User: The target is a DUF2283 domain-containing protein from Bacillota.

Target sequence: MGRRIEFDDDVKIGYVYIVNKKYKYKIDETEELEVNPFLNVDIDKNGIIIGIELFEEEALGLKEILNNKKRMFIESPEGYSFRMSQEEVRSKFVFRGLRFCFSNVGYKGLIGIDIIVPENYPAKYIL

Starting nanobody, numbered sequentially: EVQLVESGGGLVQPGGSLRLSCAASGFTLSSYYMSWVRQAPGKGLEWIGRISIRGITFYNPSLQSLVTISRDNSKNTLYLQMNSLRAEDTATYYCARRFSFAGGGYYYWGQGTTVTVSS

The predicted pose of the binder on its target:
């Protein structure tokens, strides 16, 4: 499965895995995020988002942020949150039990993911 | 079965133009991120550009003034328009369907179409 966040530098494509290596999956469909066409989500047959593929400016922006730092995973009473930047969240979009968090008001600059339906994303497959 | 069949190659004079086609079968072409690559004789693969599901194009900066990627969803066909061709553009040209990292990171390739630029 590899690392949680991967880049293909030759074509400037990034990837963020939502599930860890313990979750077995087969990609059933891939969709462009409604609010941001530079983000694709891979979805398995159970409707679970496996990961997010980032293109162009979204991929470059994420790579610039990460600078060898590991992502922050934060547990809260609401659920789990990933943060890849300390920037303020300016816009949010909910899709399939995840909340995509962006640094800009127009759903641009992905900097975090909140898991808001934790029964669909058990901690053993996330952490 | 998934197939990609490139066509439109041939012999062309320097300064000429050519439009290559990539006919897709076994899948809906506009549902995938698609790429064009080429391989000159004795050289490695060189990425030309790509087109997203929603039709946003991105090009190798060294080639961007010479090439245009487009598609016709009604014909399930991807195109590569090449202009001002030079001898160094002699290569076999391939279209490719990319799988995401979670899909294994593989590409489906066509058989390629050969472009020879020669006076």
């Amino acid at each position: 499965m590899g690392r949680r966040i991967e880049f293909d530098d030759d074509v400037k494509i990034g990837y963020v895995y939502i599930v860890n290596k313990k979750y077995k999956y087969k990609i059933d469909e891939t969709e462009e995020l409604e609010v941001n066409p530079f983000l694709n989500v891979d979805i398995d047959k159970n409707g679970i988002i496996i990961g997010i593929e980032l293109f162009e400016e979204e991929a470059l922006g994420l790579k610039e942020i990460l600078n060898n730092k590991k992502r922050m995973f934060i547990e809260s009473p609401e659920g789990y949150s990933f943060r890849m930047s300390q920037e303020e969240v300016r816009s949010k979009f909910v899709f399939r039990g995840l909340r995509f968090c962006f640094s800009n008001v127009g759903y641009k600059g992905l900097i975090g993911i909140d898991i808001i339906v934790p029964e669909n994303y058990p901690a053993k497959y996330i952490l | 079965e998934v197939q990609l069949v490139e066509s439109g190659g041939g012999l062309v004079q320097p300064g000429g133009s050519l439009r290559l086609s990539c006919a897709a079968s076994g899948f809906t072409l506009s549902s995938y991120y698609m790429s064009w690559v080429r391989q000159a004789p004795g050289k490695g693969l060189e990425w030309i550009g790509r087109i997203s599901i929603r039709g946003i194009t991105f090009y190798n900066p060294s080639l961007q003034s010479l090439v245009t990627i487009s598609r016709d969803n009604s014909k399930n066909t991807l195109y590569l328009q090449m202009n001002s061709l030079r001898a160094e553009d002699t290569a076999t040209y391939y279209c490719a369907r990319r799988f995401s990292f979670a899909g294994g990171g593989y590409y489906y390739w066509g058989q390629g179409t050969t472009v020879t630029v020669s006076s």

All structures and binding changes here are computed predictions, unconfirmed by measurement.

Should I prioritize the binder substitution S100R?

Model: No, predicted binding falls. Neither serine nor arginine at this CDR3 position yields a reliable pose, so no contacts explain the drop.

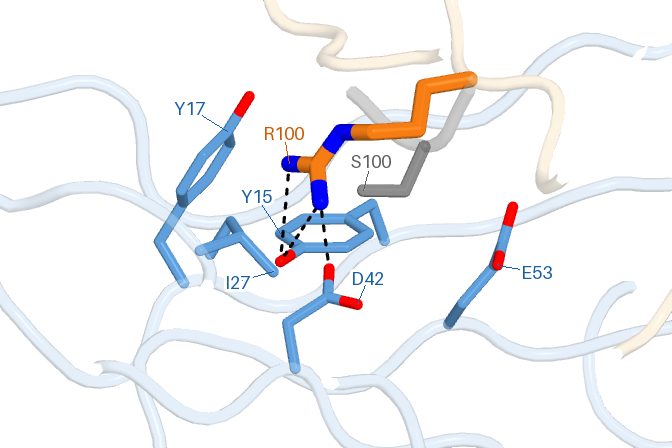
S100R near target Ile27, Asp42 and Glu53, with the old side chain gray, the new one orange and target residues blue. Only one of the repeated predictions is pictured each time, with dashes for its possible hydrogen bonds; only those that persist from model to model count as bonds in the text.

User: If I introduce G105E instead, what happens to binding?

Model: Predicted binding decreases. This adds a negative charge to CDR3, but the binder's placement is uncertain before and after.

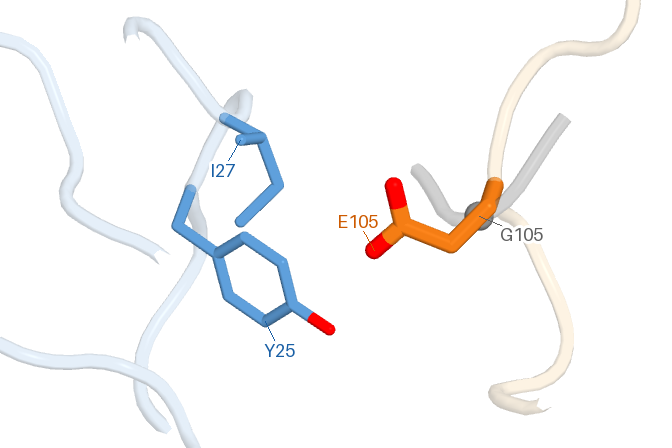
G105E near target Tyr25 and Ile27.

User: Would one anticipate weaker binding with S52T, S100G and A102V?

Model: Yes, weaker binding is expected. These CDR2 and CDR3 substitutions leave the pose unresolved, and none can be blamed individually.

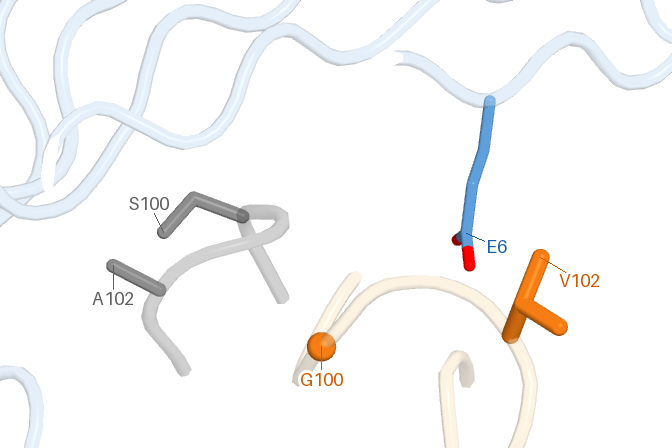
A102V and S100G with target Glu6.

User: Will the target be bound less tightly after Y33N, R50F and R54F?

Model: Yes, less tightly, by prediction. CDR1 loses a ring and CDR2 trades two positive charges for rings, with no dependable structure to interpret.

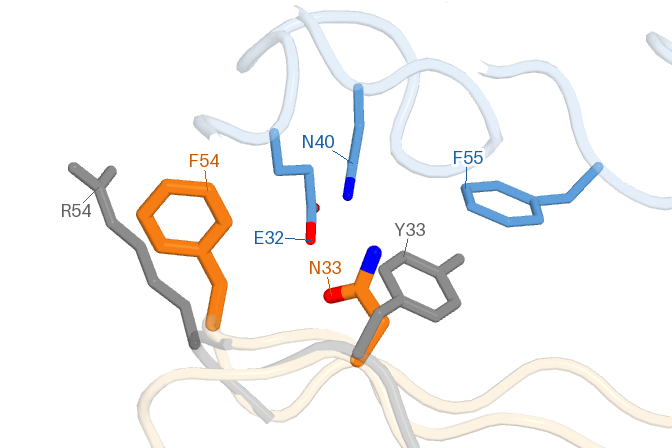
R54F and Y33N with target Glu32, Asn40 and Phe55.

User: Up, down or flat: how do Y33H, I56T and F101Y affect binding?

Model: Down, in the prediction. All three CDRs change without settling the pose, so the starting design remains the parent sequence.

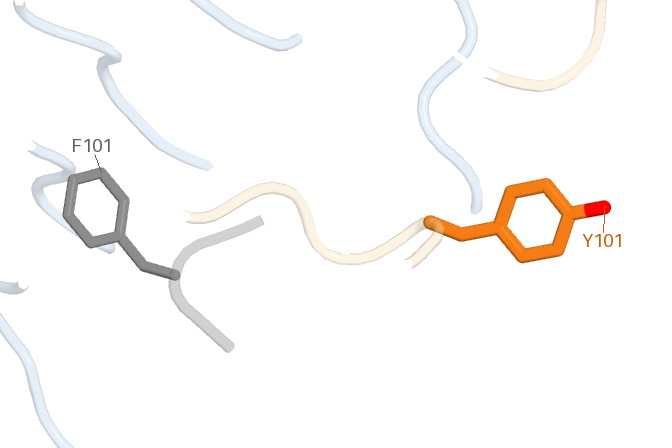
F101Y, with no target residue close enough to draw.

User: What does A102F do to the strength of the complex?

Model: It is predicted to strengthen it, and a credible pose appears. In CDR3, Phe102 lies against target Glu6, Phe7, Asp8, Ile13 and Tyr15. The large ring probably anchors the loop on a strand surface that alanine cannot cover. A102F joins the parent sequence.

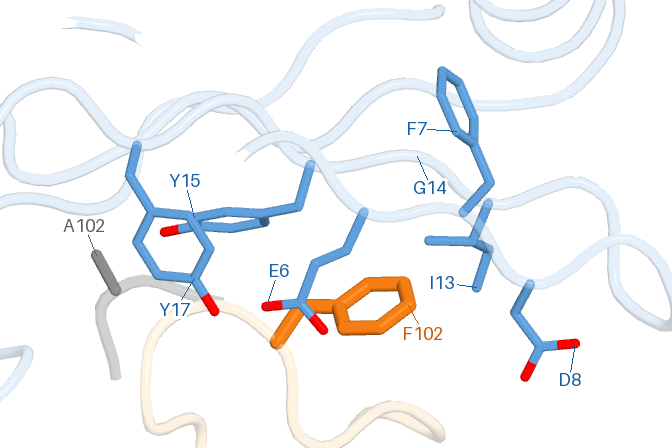
A102F among target Glu6, Phe7, Asp8, Ile13 and Tyr15.

User: Should I prioritize R50Y with S52R?

Model: No, predicted binding falls. In CDR2, Arg50 forms a salt bridge with target Glu56 and a hydrogen bond to the target's Val11 backbone. Tyr50 loses both, though it still touches target Ile13 and Phe55. Binder position 52 goes from grazing target Glu32 to resting on Phe38, and the pose shifts. The lost charge pair may matter, but this round does not isolate it.

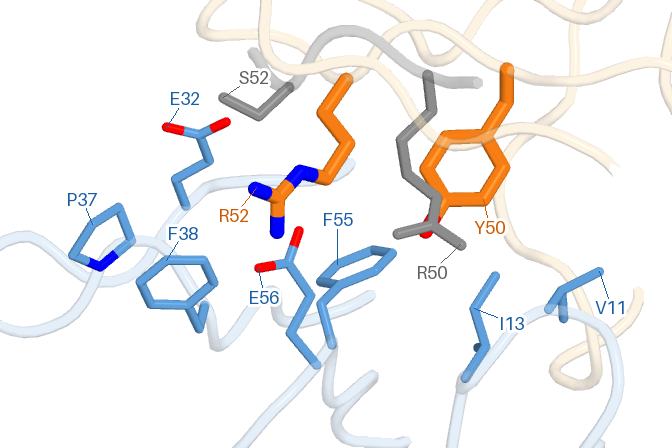
R50Y and S52R with target Val11, Phe38, Phe55 and Glu56.

User: What happens if I introduce Y33F?

Model: Modelled binding decreases. Tyr33 in CDR1 touches target Glu53 and Phe55 and hydrogen-bonds to that glutamate. Lacking the hydroxyl, Phe33 sits by target Thr30, Glu31, Glu32 and Asn40 in a shifted pose. Binder Arg50 switches from target Glu56 to Glu53, while binder Arg98 loses its Glu53 salt bridge.

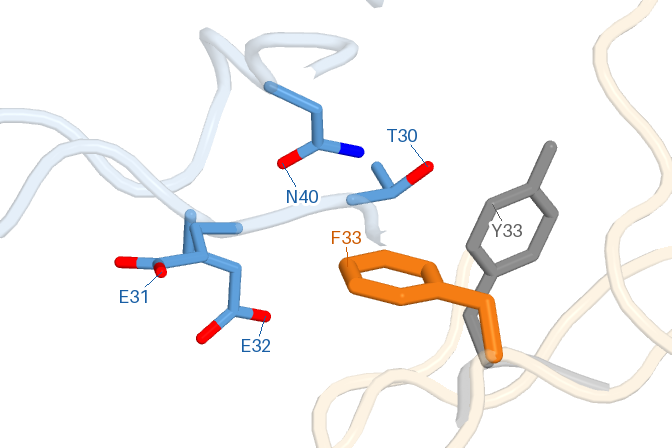
Y33F beside target Thr30, Glu31, Glu32 and Asn40.

User: Would one expect I53L with G105A to bind less well than the parent sequence?

Model: Yes, far weaker binding is expected. Beforehand, Ile53 in CDR2 contacts target Thr30 and Glu32, and Gly105 in CDR3 brushes target Ile27. Afterwards, no reliable pose remains. Either isoleucine's shape or glycine's flexibility could be needed.

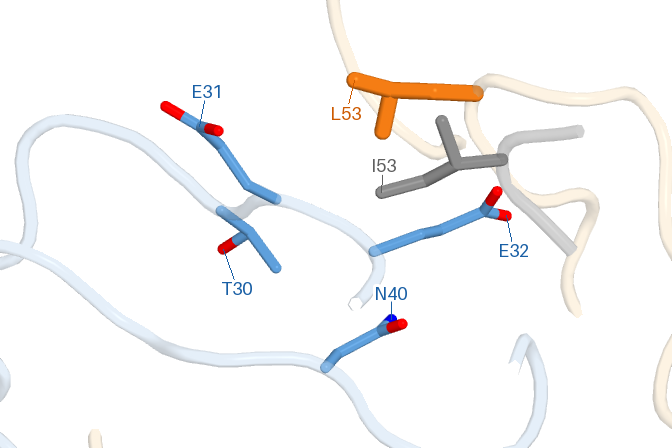
I53L near target Thr30, Glu32 and Asn40.

User: Will the target be held less tightly after Y33F, F101Y and G103P?

Model: No, more tightly, by prediction. In CDR3, Phe101 has no consistent contact, whereas Tyr101 nestles against target Asp8, Val11 and Ile13, hydrogen-bonding to Asp8 and, through its backbone, to target Glu53. Pro103 exchanges glycine's backbone hydrogen bonds to target Tyr17 and Tyr25 for packing against Tyr15 and Ile27. The pose shifts, with binder Phe33 again leaving target Glu53 for Thr30, Glu32 and Asn40.

Since Y33F alone is unfavorable, the CDR3 pair plausibly supplies the gain, though their shares are unknown. All three enter the parent sequence.

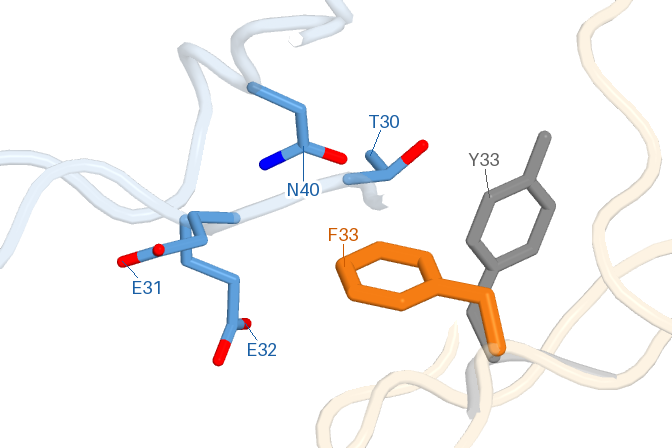
Y33F with target Thr30, Glu32 and Asn40.

User: Up, down or flat for F33R, F58Y and Y107W?

Model: Sharply down, in the prediction, and the pose becomes uncertain. In the parent sequence, Phe33 meets target Thr30, Glu32 and Asn40, Phe58 in CDR2 meets target Phe38, Phe55 and Glu56, and Tyr107 in CDR3 has no stable partner. Disturbing two packed rings at once may be the cost.

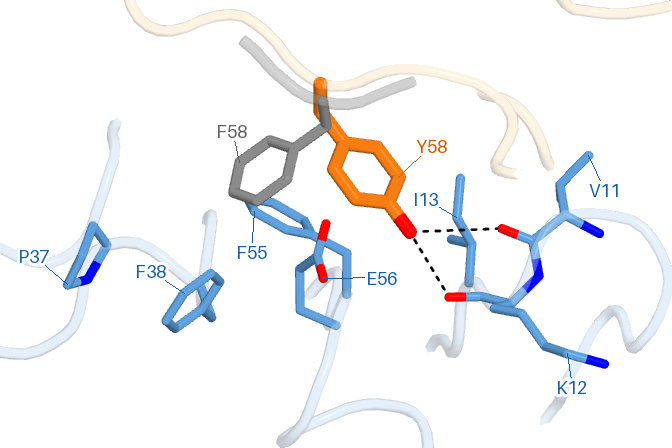
F58Y near target Phe38, Phe55 and Glu56.

User: What do R54F and P103S do to the strength of the complex?

Model: They are predicted to weaken it. Binder Arg54 forms a salt bridge with target Glu32 and a hydrogen bond to the target's Leu33 backbone. Phenylalanine can make neither and finds no lasting contact. Binder Ser103 keeps target Tyr15 and gains a hydrogen bond to Asp42 but loses Ile27. The new bond apparently cannot offset the losses.

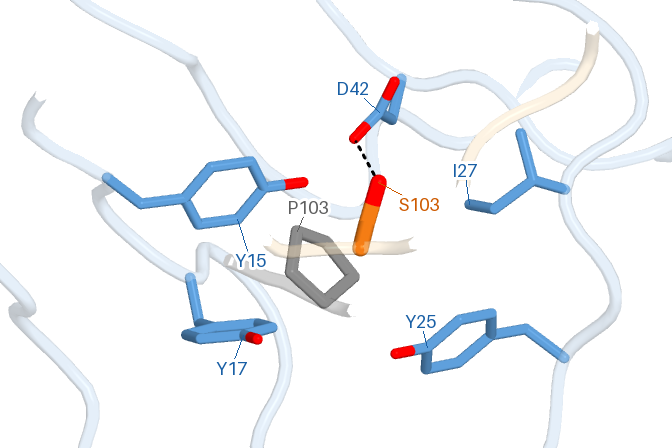
P103S with target Tyr15, Ile27 and Asp42.

User: Should I prioritize I56T with P103F?

Model: No, predicted binding falls steeply. In CDR2, position 56 trades packing against target Pro37 for a hydrogen bond to Glu32. Binder Phe103 keeps proline's target partners, Tyr15 and Ile27, and adds Tyr17 and Tyr25. These contacts do not readily explain so large a drop.

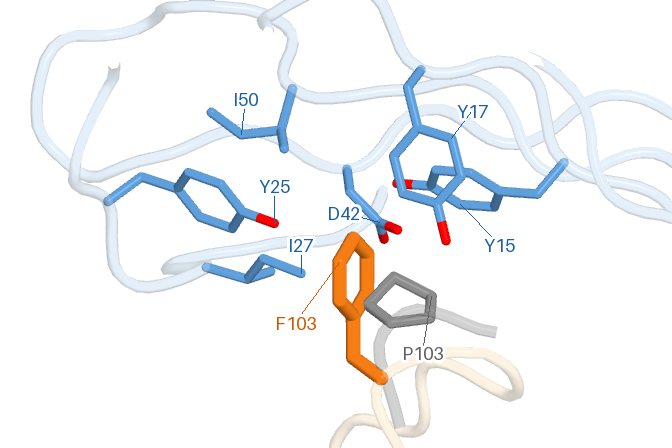
P103F among target Tyr15, Tyr17, Tyr25 and Ile27.

User: What happens if I introduce S100R into the current parent sequence?

Model: Predicted binding stays about the same. Binder Ser100 hydrogen-bonds to target Asp42, while the longer, charged Arg100 forms a salt bridge there, hydrogen-bonds to target Thr30 and leans on Ile27. Losses may cancel this: binder Phe33 leaves target Glu32 and Asn40, and binder Tyr101 loses its backbone bond to target Glu53. The parent sequence is unchanged.

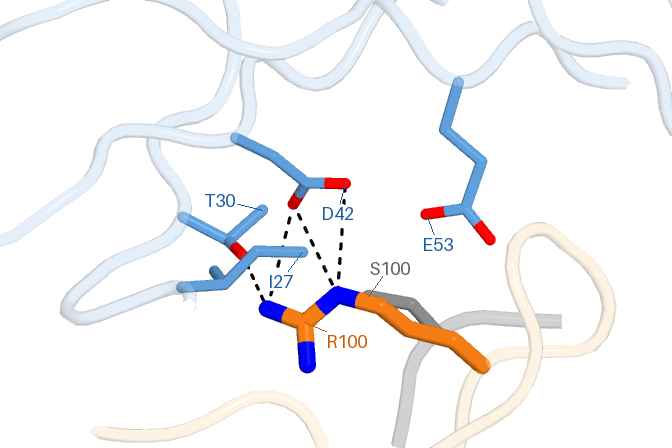
S100R with target Ile27, Thr30 and Asp42.

User: Would one anticipate weaker binding with F58G, S100R and Y107F?

Model: Yes, weaker binding is expected. Without its ring, binder position 58 loses target Phe38 and Phe55 and only skims Glu56, a plausible cause. Binder Arg100 touches target Ile27 without replacing serine's bond to Asp42, and binder position 107 still has no regular partner.

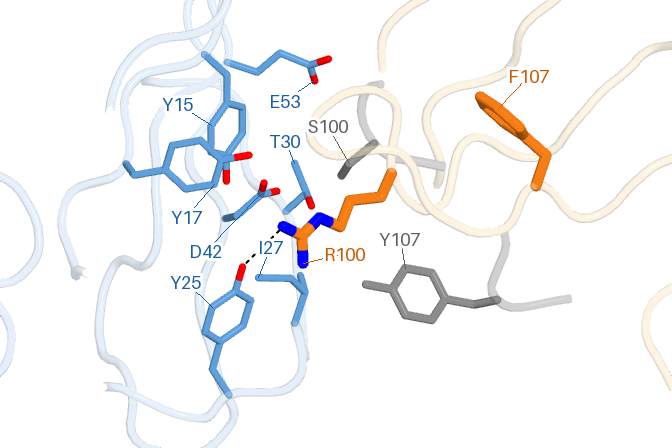
S100R and Y107F with target Tyr17, Ile27 and Asp42.

User: Will the target be bound less tightly after S100R and Y107D?

Model: No, far more tightly, by prediction, and both are kept. Binder Arg100 again replaces serine's hydrogen bond with a salt bridge to target Asp42 and reaches Thr30 and Ile27. Because S100R alone is about neutral on this parent sequence, Y107D makes the difference, at least alongside Arg100. Neither Tyr107 nor Asp107 steadily touches the target, so the contacts do not explain the gain.

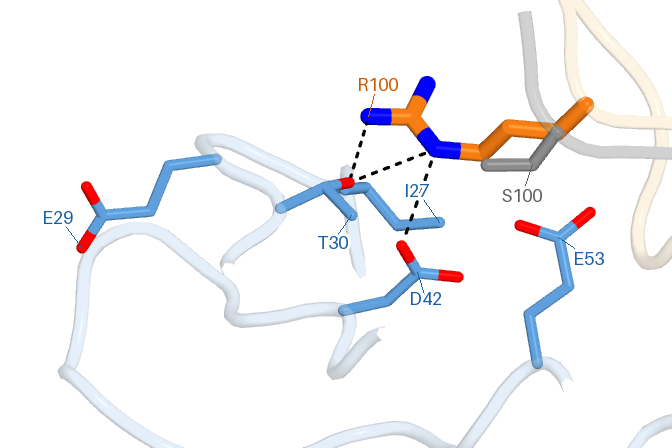
S100R near target Ile27, Thr30 and Asp42.

User: Which design is best overall?

Model: The one carrying Y33F, S100R, F101Y, A102F, G103P and Y107D, which is predicted to bind far better than the start.

Its sequence: EVQLVESGGGLVQPGGSLRLSCAASGFTLSSYFMSWVRQAPGKGLEWIGRISIRGITFYNPSLQSLVTISRDNSKNTLYLQMNSLRAEDTATYYCARRFRYFPGGYDYWGQGTTVTVSS

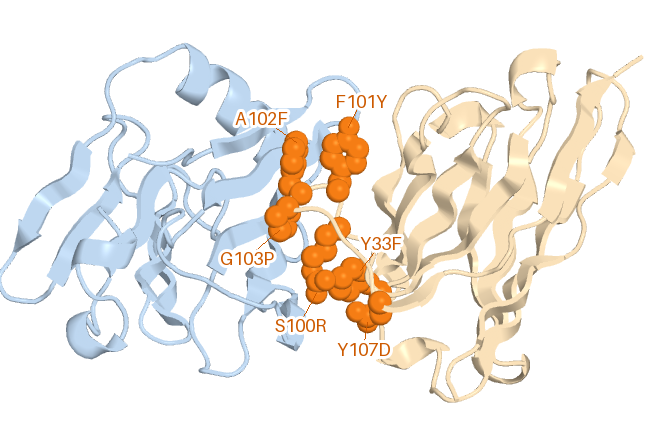
The whole final complex, with the target pale blue, the binder pale orange and side chains that differ from the start as orange spheres.

User: What does this target want from a binder?

Model: The predictions favor an aromatic CDR3 lying across the target's strands. The clearest case is Phe102, against target Phe7, Ile13 and Tyr15. Binder Tyr101, bonding to target Asp8, and compact Pro103, against target Tyr15, Tyr17 and Ile27, are supported as a group with binder Phe33. Binder Arg100, facing target Asp42, is favored together with aspartate at binder position 107.

In CDR2, the predictions favor arginines at 50 and 54, paired with target Glu53 and Glu32, and hydrophobic side chains at 56 and 58, covering target Pro37, Phe38 and Phe55.

They disfavor variants that remove those arginines, strip the ring from binder position 58, put arginine at 33, replace Pro103 with serine or phenylalanine, or alter Ile53 and Gly105 together. Each of these warnings comes from combined substitutions, so individual blame remains uncertain.